The starting design, a 65-residue minibinder, sat with its first strand paired against a strand of its target, Group-specific protein from Bacillaceae, and its first helix lying alongside. All structures and binding outcomes described here were computed, and none was measured.

Target sequence: MDEILKLEQKIQSIEKELRAVKQAVTEMKQLPKQVLSDEICVICYFTYSLLLPKAGGQKGIIAGNFVIRNMGSSPLENPYICLRVSPKEHMVLSAKLGDDIQYDRRLNPLVMEPWRYMNKEAENMVEEKGEFWLKPVHVSRIEPGQHLSFSNFQFQFSMSEAPTAYKVDGFFFCQQLPNGVRSLNHIVVHA

Starting binder: MIVEFDNLDLSEEDLDFLIRVVAHVQDEYARAEGRLLPDGRIKLRLWHRETGEPVEKIYSREDFQ

Computed backbone of the complex, before any changes:
């Protein structure tokens, strides 16, 4: 098989992947619009970048956001999330959490919603299960058509000598959805 | 976006700067390679999401005041 044929096959593979992503996005947009009378409809997903060191022995970084969008016609009350990481031993969350962060929109109108652990038991869940249970500090409801984001989080992970897959799963909960909604995507890094 | 960076063992201030640069460019570019310059600026080679064309850019902290 010559070099031109190999390039054509690679281009076809990329185009197929792009079409699949485009179709999935289109289907998501159509589903919320098709259910205009649906009182409860929410999606959540990650956006993220991977920062990988070239120098050995350093940690990698996932820099991301977890976005929740209310696609329904009813408010989502008392929202909270769970981010679940695997393996838990080598993934460290770095984010500005808690009431120590001053929320002053007069000084910086781009200030994002602060988040905190739900309670002191939630901090134990990090060590026990790799689960980060978080809630927004000021937001008590997500109105129809609006969104909420846990923004600018970082997970540091080890670049070990042994192959390891690092995963972050996301879940959204609220008073109307106590069993939760799984995020549309997850984060996977093969270190 | 995937960023390969020469050295991620950075001060808290330099790492914050890198993350801010990445957040600024991640919607337009799919991939980057780069390093922190001795004068504290960040140099990136960036590959465009739509075209795949590389471009080199240098960012300073003044760009993000």
């Amino acid at each position: 098989m010559d070099e031109i044929l190999k390039l054509e096959q690679k281009i076809q593979s990329i185009e197929k992947e792009l079409r699949a992503v485009k179709q999935a996005v289109t289907e998501m947009k159509q589903l919320p619009k098709q259910v205009l009378s649906d009182e409860i409809c929410v999606i959540c997903y990650f956006t993220y970048s991977l920062l990988l060191p070239k120098a050995g022995g350093q940690k990698g970084i996932i820099a991301g956001n977890f976005v929740i969008r209310n696609m329904g016609s009813s408010p989502l009350e008392n929202p909270y999330i769970c981010l679940r990481v695997s393996p838990k031993e080598h993934m460290v969350l770095s984010a500005k959490l808690g009431d120590d962060i001053q929320y002053d929109r007069r000084l910086n109108p781009l200030v994002m919603e602060p988040w905190r652990y739900m309670n002191k038991e939630a901090e134990n869940m990090v060590e026990e299960k790799g689960e980060f249970w978080l809630k927004p500090v000021h937001v008590s409801r997500i109105e129809p058509g609006q969104h909420l984001s846990f923004s600018n989080f970082q997970f540091q992970f080890s670049m070990s000598e042994a192959p390891t897959a690092y995963k972050v799963d996301g879940f959204f909960f609220c008073q109307q959805l106590p069993n939760g909604v799984r995020s549309l995507n997850h984060i996977v890094v093969h270190a | 976006m995937i960023v390969e960076f020469d050295n991620l063992d950075l001060s808290e201030e330099d790492l914050d700067f890198l993350i801010r640069v990445v957040a600024h460019v991640q919607d337009e570019y799919a991939r980057a390679e780069g390093r922190l310059l001795p004068d504290g600026r960040i140099k990136l080679r960036l590959w465009h999401r739509e075209t795949g064309e590389p471009v080199e850019k240098i960012y300073s902290r003044e760009d993000f005041q």

The binder's Met1, Val3 and Phe5 made backbone hydrogen bonds with the target's Leu50, Leu52 and Lys54. Its loop residue Leu8 rested on target Leu51, Leu52 and Pro53, while its helix reached target Ser49, Leu51, Ile61 and Gln154.

What the first mutant, aspartate 6 to asparagine with glutamate 33 to tyrosine, produced was weaker predicted binding. Glu33, on the binder's second strand, had formed a salt bridge with target Lys54, which loop residue Asp6 grazed. In a different pose, Tyr33 met target Ala24 and Asn6 had no stable partner. Removing two negative charges near a lysine plausibly cost an anchor. The starting design remained the current lead.

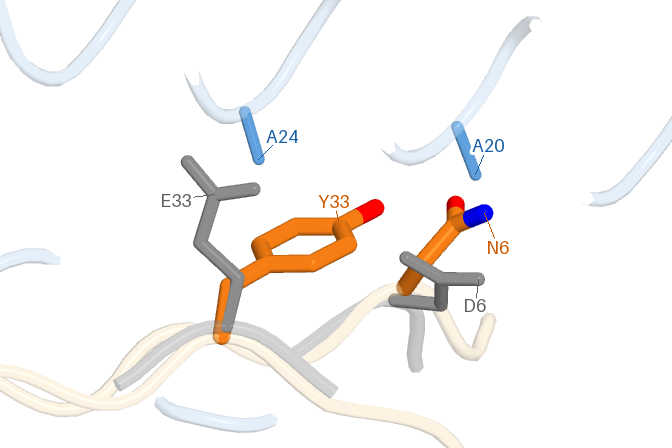
Glutamate 33 to tyrosine and aspartate 6 to asparagine near target Ala20 and Ala24, with the old binder laid onto the new pose (old side chains gray, new orange, target blue). In every panel, a dashed line is a polar contact in that particular model; the description keeps to bonds found in a majority of the models.

The binder was next altered by glutamine 26 to glutamate, histidine 48 to asparagine and isoleucine 58 to threonine, and its predicted grip tightened greatly. Glu26, in the helix, kept the hydrogen bond to target Ser49, and binder Met1 gained a backbone bond to that serine. Positions 48 and 58, on later strands, made no lasting target contact before or after. A carboxylate may accept the serine's hydrogen bond more strongly, but no edit was tested alone. All three entered the current lead.

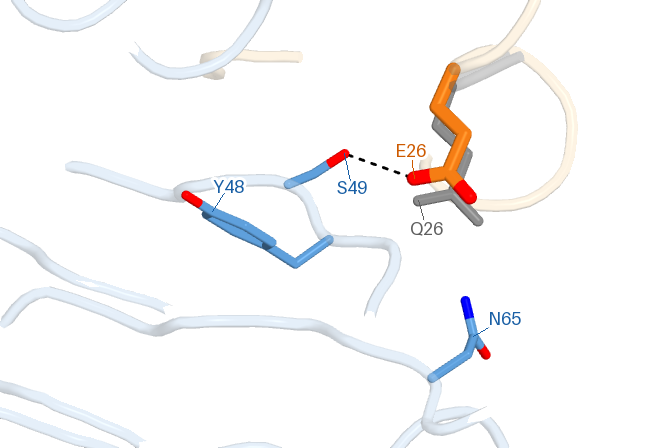
Glutamine 26 to glutamate, with target Tyr48, Ser49 and Asn65.

The way I saw it, leucine 18 to valine, arginine 31 to isoleucine and glycine 34 to tyrosine were a large predicted loss. Helix residue Leu18 had packed against target Leu51; on the second strand, Arg31 had met target Ile11 and Gly34 had brushed Lys54. The mutant could not be placed reliably, so shorter reach at 18 or crowding at 34 remained guesses.

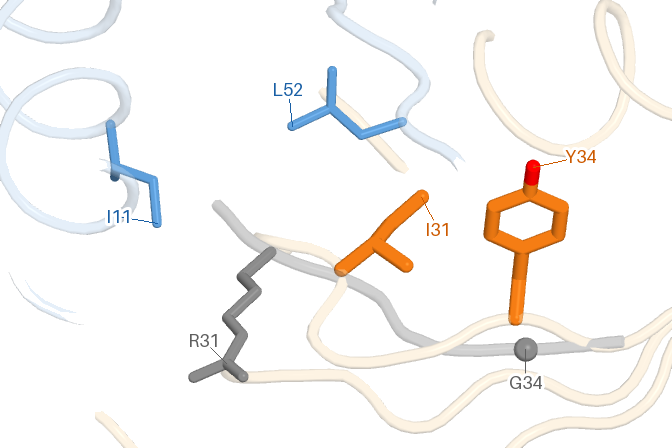
Arginine 31 to isoleucine and glycine 34 to tyrosine, overlaid on the earlier pose with target Ile11 and Leu52.

Put simply, isoleucine 2 to lysine with aspartate 16 to tyrosine made the modelled binder stick far less tightly. Ile2 had nestled among target Leu7, Lys10, Ile11, Ile14 and Leu50, whereas Lys2 only skimmed Leu50 and Leu52. In the helix, Asp16's salt bridge to target Lys96 gave way to Tyr16 against Leu107. The pose shifted, separating binder Glu4 from target Lys54 and binder Arg49 from target Glu15. A charge probably suited Ile2's largely oily pocket poorly.

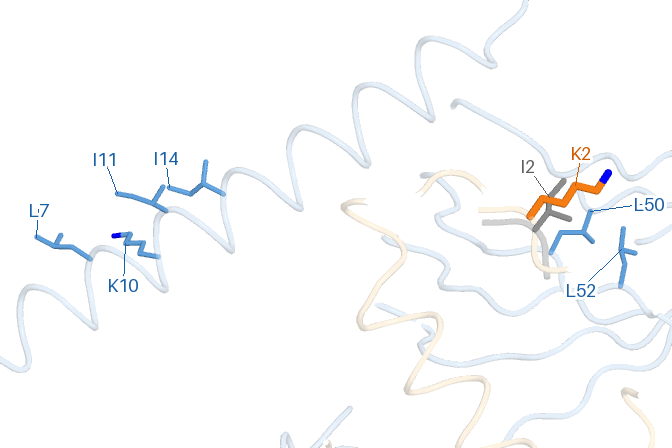
Isoleucine 2 to lysine, with target Leu7, Lys10, Ile11, Ile14, Leu50 and Leu52.

Think of leucine 15 to proline, isoleucine 19 to tyrosine and glutamate 26 to glycine as a steep downgrade in predicted binding. These helix residues had touched the target at Ile61 and Gln154 (Leu15), Ala63, Asn152 and Gln154 (Ile19), and Ser49 (Glu26). No trustworthy pose emerged. Proline and glycine both tend to destabilize helices, so the fold itself may have suffered.

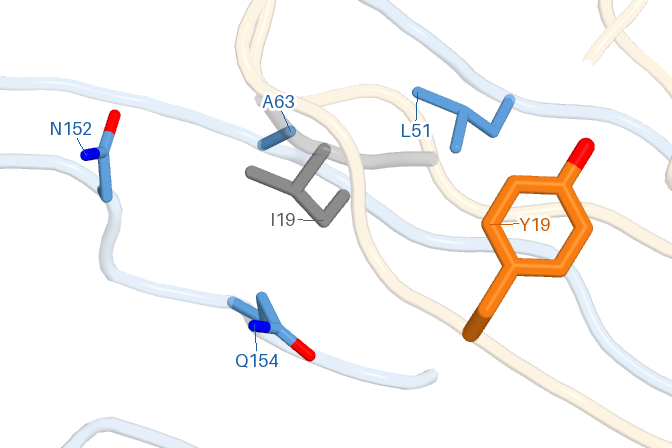
Isoleucine 19 to tyrosine, overlaid on the earlier pose with target Leu51, Ala63, Asn152 and Gln154.

What glutamate 4 to serine with phenylalanine 5 to methionine produced was much weaker predicted binding. Glu4 had leaned on target Lys54, and Phe5 had paired with the backbone of target Leu52 and Lys54. The mutant's placement was uncertain. Methionine can make the same backbone bonds, so I suspected lost side-chain support for the strand.

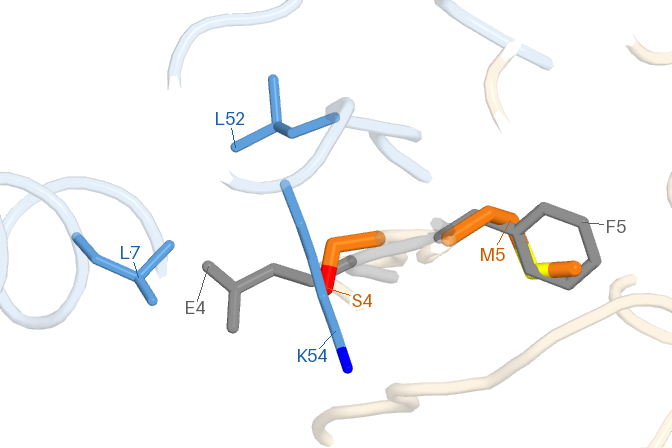
Phenylalanine 5 to methionine and glutamate 4 to serine, overlaid on the earlier pose with target Leu7, Leu52 and Lys54.

The binder was altered by isoleucine 2 to tyrosine, glycine 34 to lysine and arginine 49 to tryptophan, and its predicted grip loosened sharply. No dependable pose resulted. Tyrosine may have been too bulky for Ile2's pocket, and Lys34 could have repelled target Lys54. Tryptophan also could not replace loop residue Arg49's salt bridge to target Glu15.

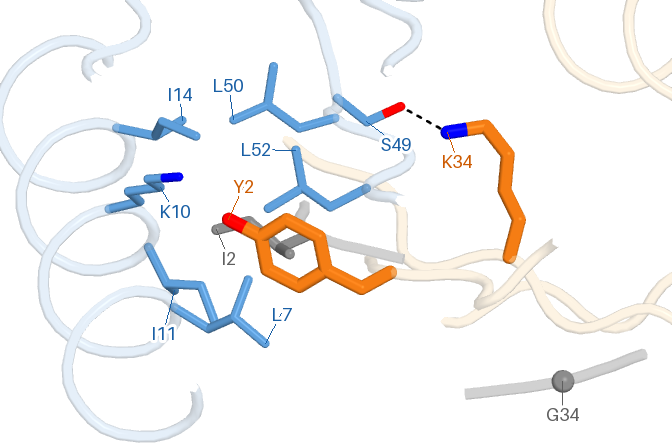
Isoleucine 2 to tyrosine and glycine 34 to lysine, with target residues including Leu7, Ile11, Ile14 and Leu50.

As I saw it, isoleucine 19 to leucine with glutamate 33 to aspartate was a predicted gain. Leu19 kept target Gln154 but traded Ala63 and Asn152 for Leu51, a good hydrophobic partner. Glu33 had merely rested against target Lys54 in the current lead, whereas the shorter Asp33 formed a salt bridge. Either could have outweighed binder Ile2's lost contact with target Leu7. Both edits joined the current lead.

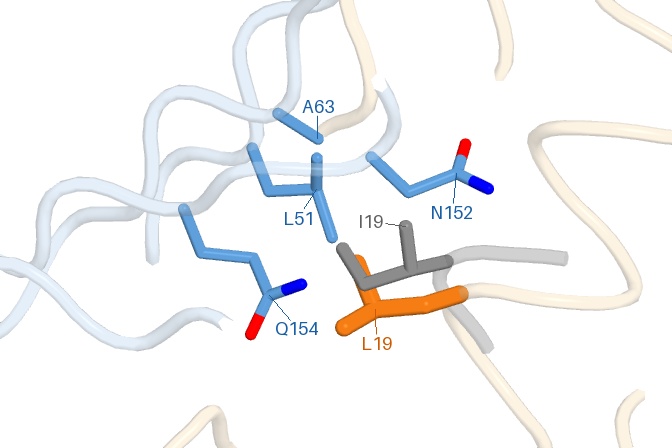
Isoleucine 19 to leucine, with target Leu51, Ala63, Asn152 and Gln154.

Put simply, leucine 8 to glycine with glutamate 26 to arginine made the modelled binder hold far less tightly. Leu8 had covered target Leu51, Leu52 and Pro53, and Glu26 had bonded to Ser49. In a new pose, Gly8 grazed target Asn185 and His186, while Arg26 met Cys41 and the backbone of Met71. Losing a hydrophobic anchor and a hydrogen-bond acceptor together probably dislodged the binder.

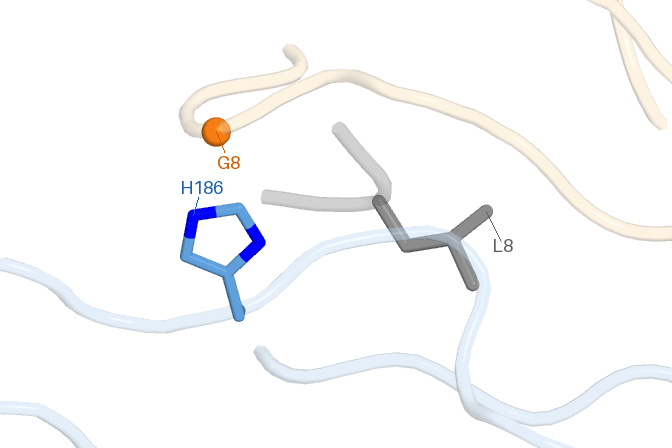
Leucine 8 to glycine near target His186, with the old binder laid onto the new pose.

Think of valine 3 to phenylalanine, leucine 8 to tryptophan and aspartate 33 to tryptophan as a major predicted downgrade. Phe3 kept valine's strand pairing and its contact with target Leu51, but neither tryptophan settled on the target. Leu8's packing and Asp33's salt bridge vanished, as did binder Glu4's contact with target Lys54 and binder Leu19's with target Leu51. Extra bulk was apparently no substitute for fit.

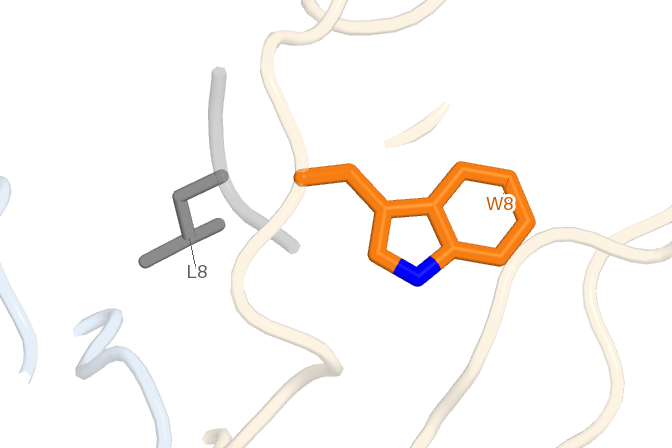
Leucine 8 to tryptophan, with the old binder laid onto the new pose and no target residue near enough to draw.

What leucine 8 to phenylalanine, leucine 18 to proline and aspartate 33 to phenylalanine produced was far weaker predicted binding, with no credible pose. Both leucines had touched target Leu51, and Asp33 had paired with Lys54. A misfitting ring, a kinked helix or the missing charge could each have been responsible.

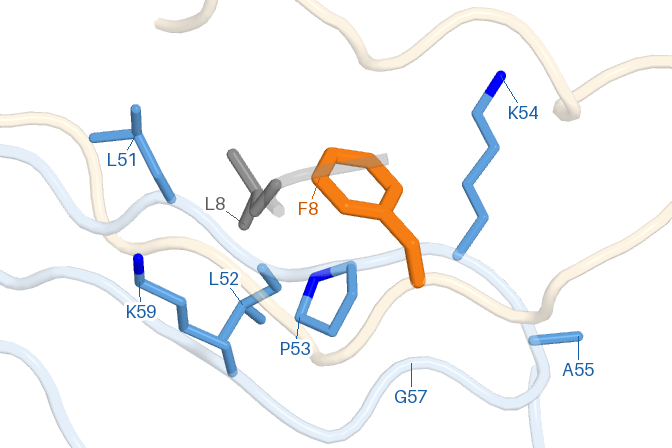
Leucine 8 to phenylalanine, overlaid on the earlier pose with target residues including Leu51, Leu52 and Pro53.

The binder was altered by valine 3 to threonine, glutamate 4 to serine and aspartate 6 to alanine, and its predicted grip slackened greatly. Thr3 preserved valine's contacts, although it brought a hydroxyl to oily target Leu51. Glu4 had packed on target Lys54 and Asp6 had formed a salt bridge with it, but Ser4 and Ala6 hardly reached it. This suggested that strand pairing needed help from the surrounding acids.

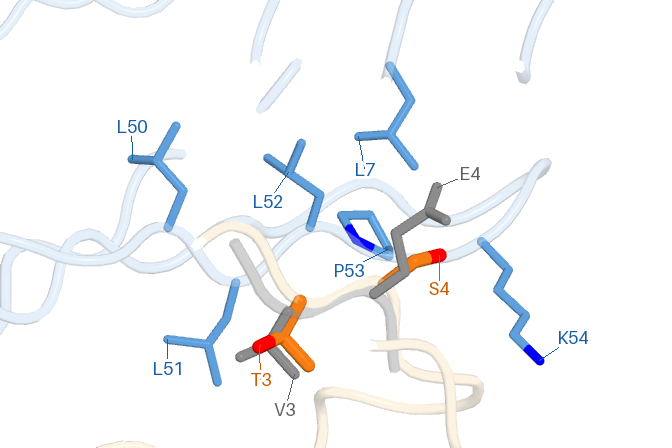
Valine 3 to threonine and glutamate 4 to serine, with target Leu7 and Leu50 through Lys54.

To my eye, valine 3 to glutamine, leucine 8 to asparagine and aspartate 9 to lysine were a heavy predicted loss, leaving the pose unresolved. Val3 and Leu8 had both covered target Leu51, a surface that polar amides probably suited badly. Loop residue Asp9 had brushed target Lys59, which a lysine might repel.

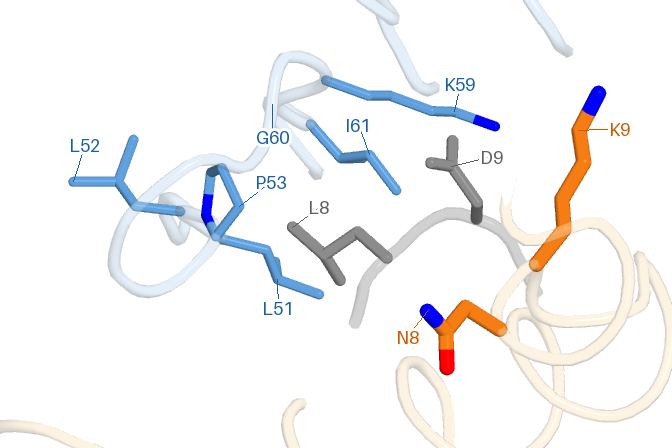
Leucine 8 to asparagine and aspartate 9 to lysine, overlaid on the earlier pose with target residues including Leu51, Pro53 and Lys59.

Put simply, glutamate 4 to phenylalanine with valine 22 to leucine made the modelled binder stick less tightly. Phe4 left target Lys54 for Leu7, Ile11 and Leu52, and helix residue Leu22 pressed on target Leu51, which valine had only skimmed. However, binder Leu19 lost that same leucine and binder Glu26 lost its bond to target Ser49. The new packing seemed to displace more useful contacts.

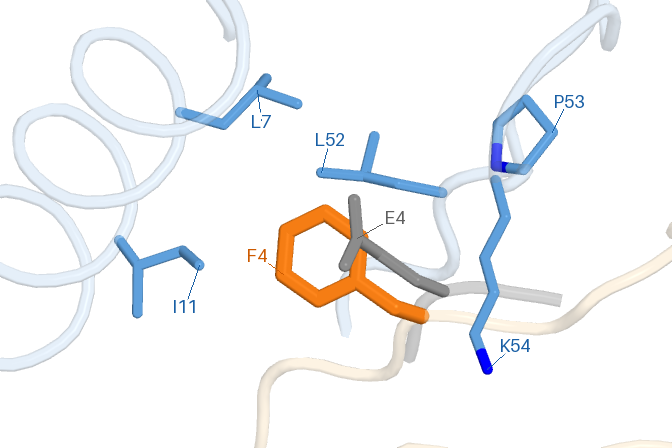
Glutamate 4 to phenylalanine, with target Leu7, Ile11, Leu52, Pro53 and Lys54.

Think of methionine 1 to leucine with leucine 19 to methionine as a predicted downgrade. Leu1 stayed paired with target Leu50 but lacked methionine's backbone bond to Ser49, which may have mattered. Met19 touched target Leu51 and Gln154 just as leucine had, so its contacts explained nothing of the drop.

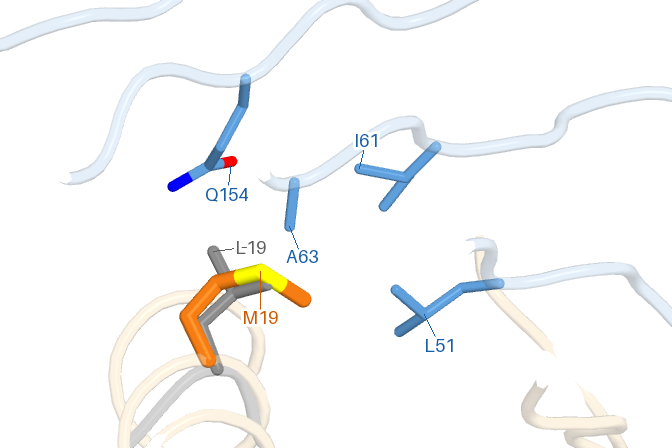
Leucine 19 to methionine, with target Leu51, Ile61, Ala63 and Gln154.

The best design overall therefore carried isoleucine 19 to leucine, glutamine 26 to glutamate, glutamate 33 to aspartate, histidine 48 to asparagine and isoleucine 58 to threonine. It had a confidently modelled interface and was predicted to bind far better than the start.

Final binder: MIVEFDNLDLSEEDLDFLLRVVAHVEDEYARADGRLLPDGRIKLRLWNRETGEPVEKTYSREDFQ

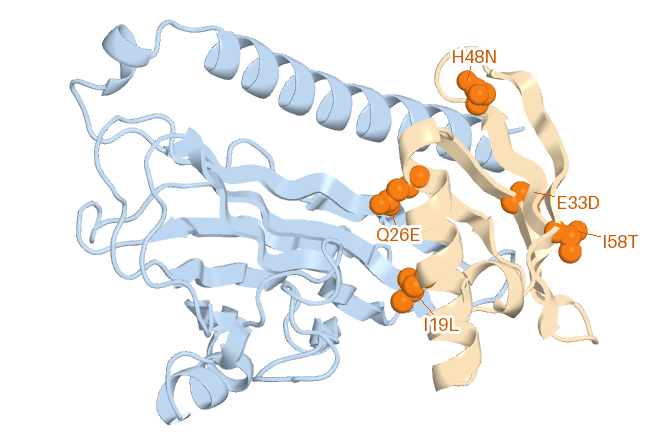
The final complex, with the target pale blue, the binder pale orange and side chains differing from the start as orange spheres.

Because edits always came in groups, preferences at single positions remained inferences. The predictions favored a binder whose residues 1, 3 and 5 paired with the target's strand from Ser49 to Lys54. Around it they favored aliphatic side chains: Ile2 against target Ile11 and Ile14, Val3, Leu8, Leu18 and Leu19 around target Leu51, and Leu15 on target Ile61. They also favored acids at binder positions 4, 6 and 33 beside target Lys54, and glutamate at 26 for target Ser49. They disfavored removing those acids, putting polar groups or large rings at 2, 3 or 8, and placing proline or glycine in the contacting helix.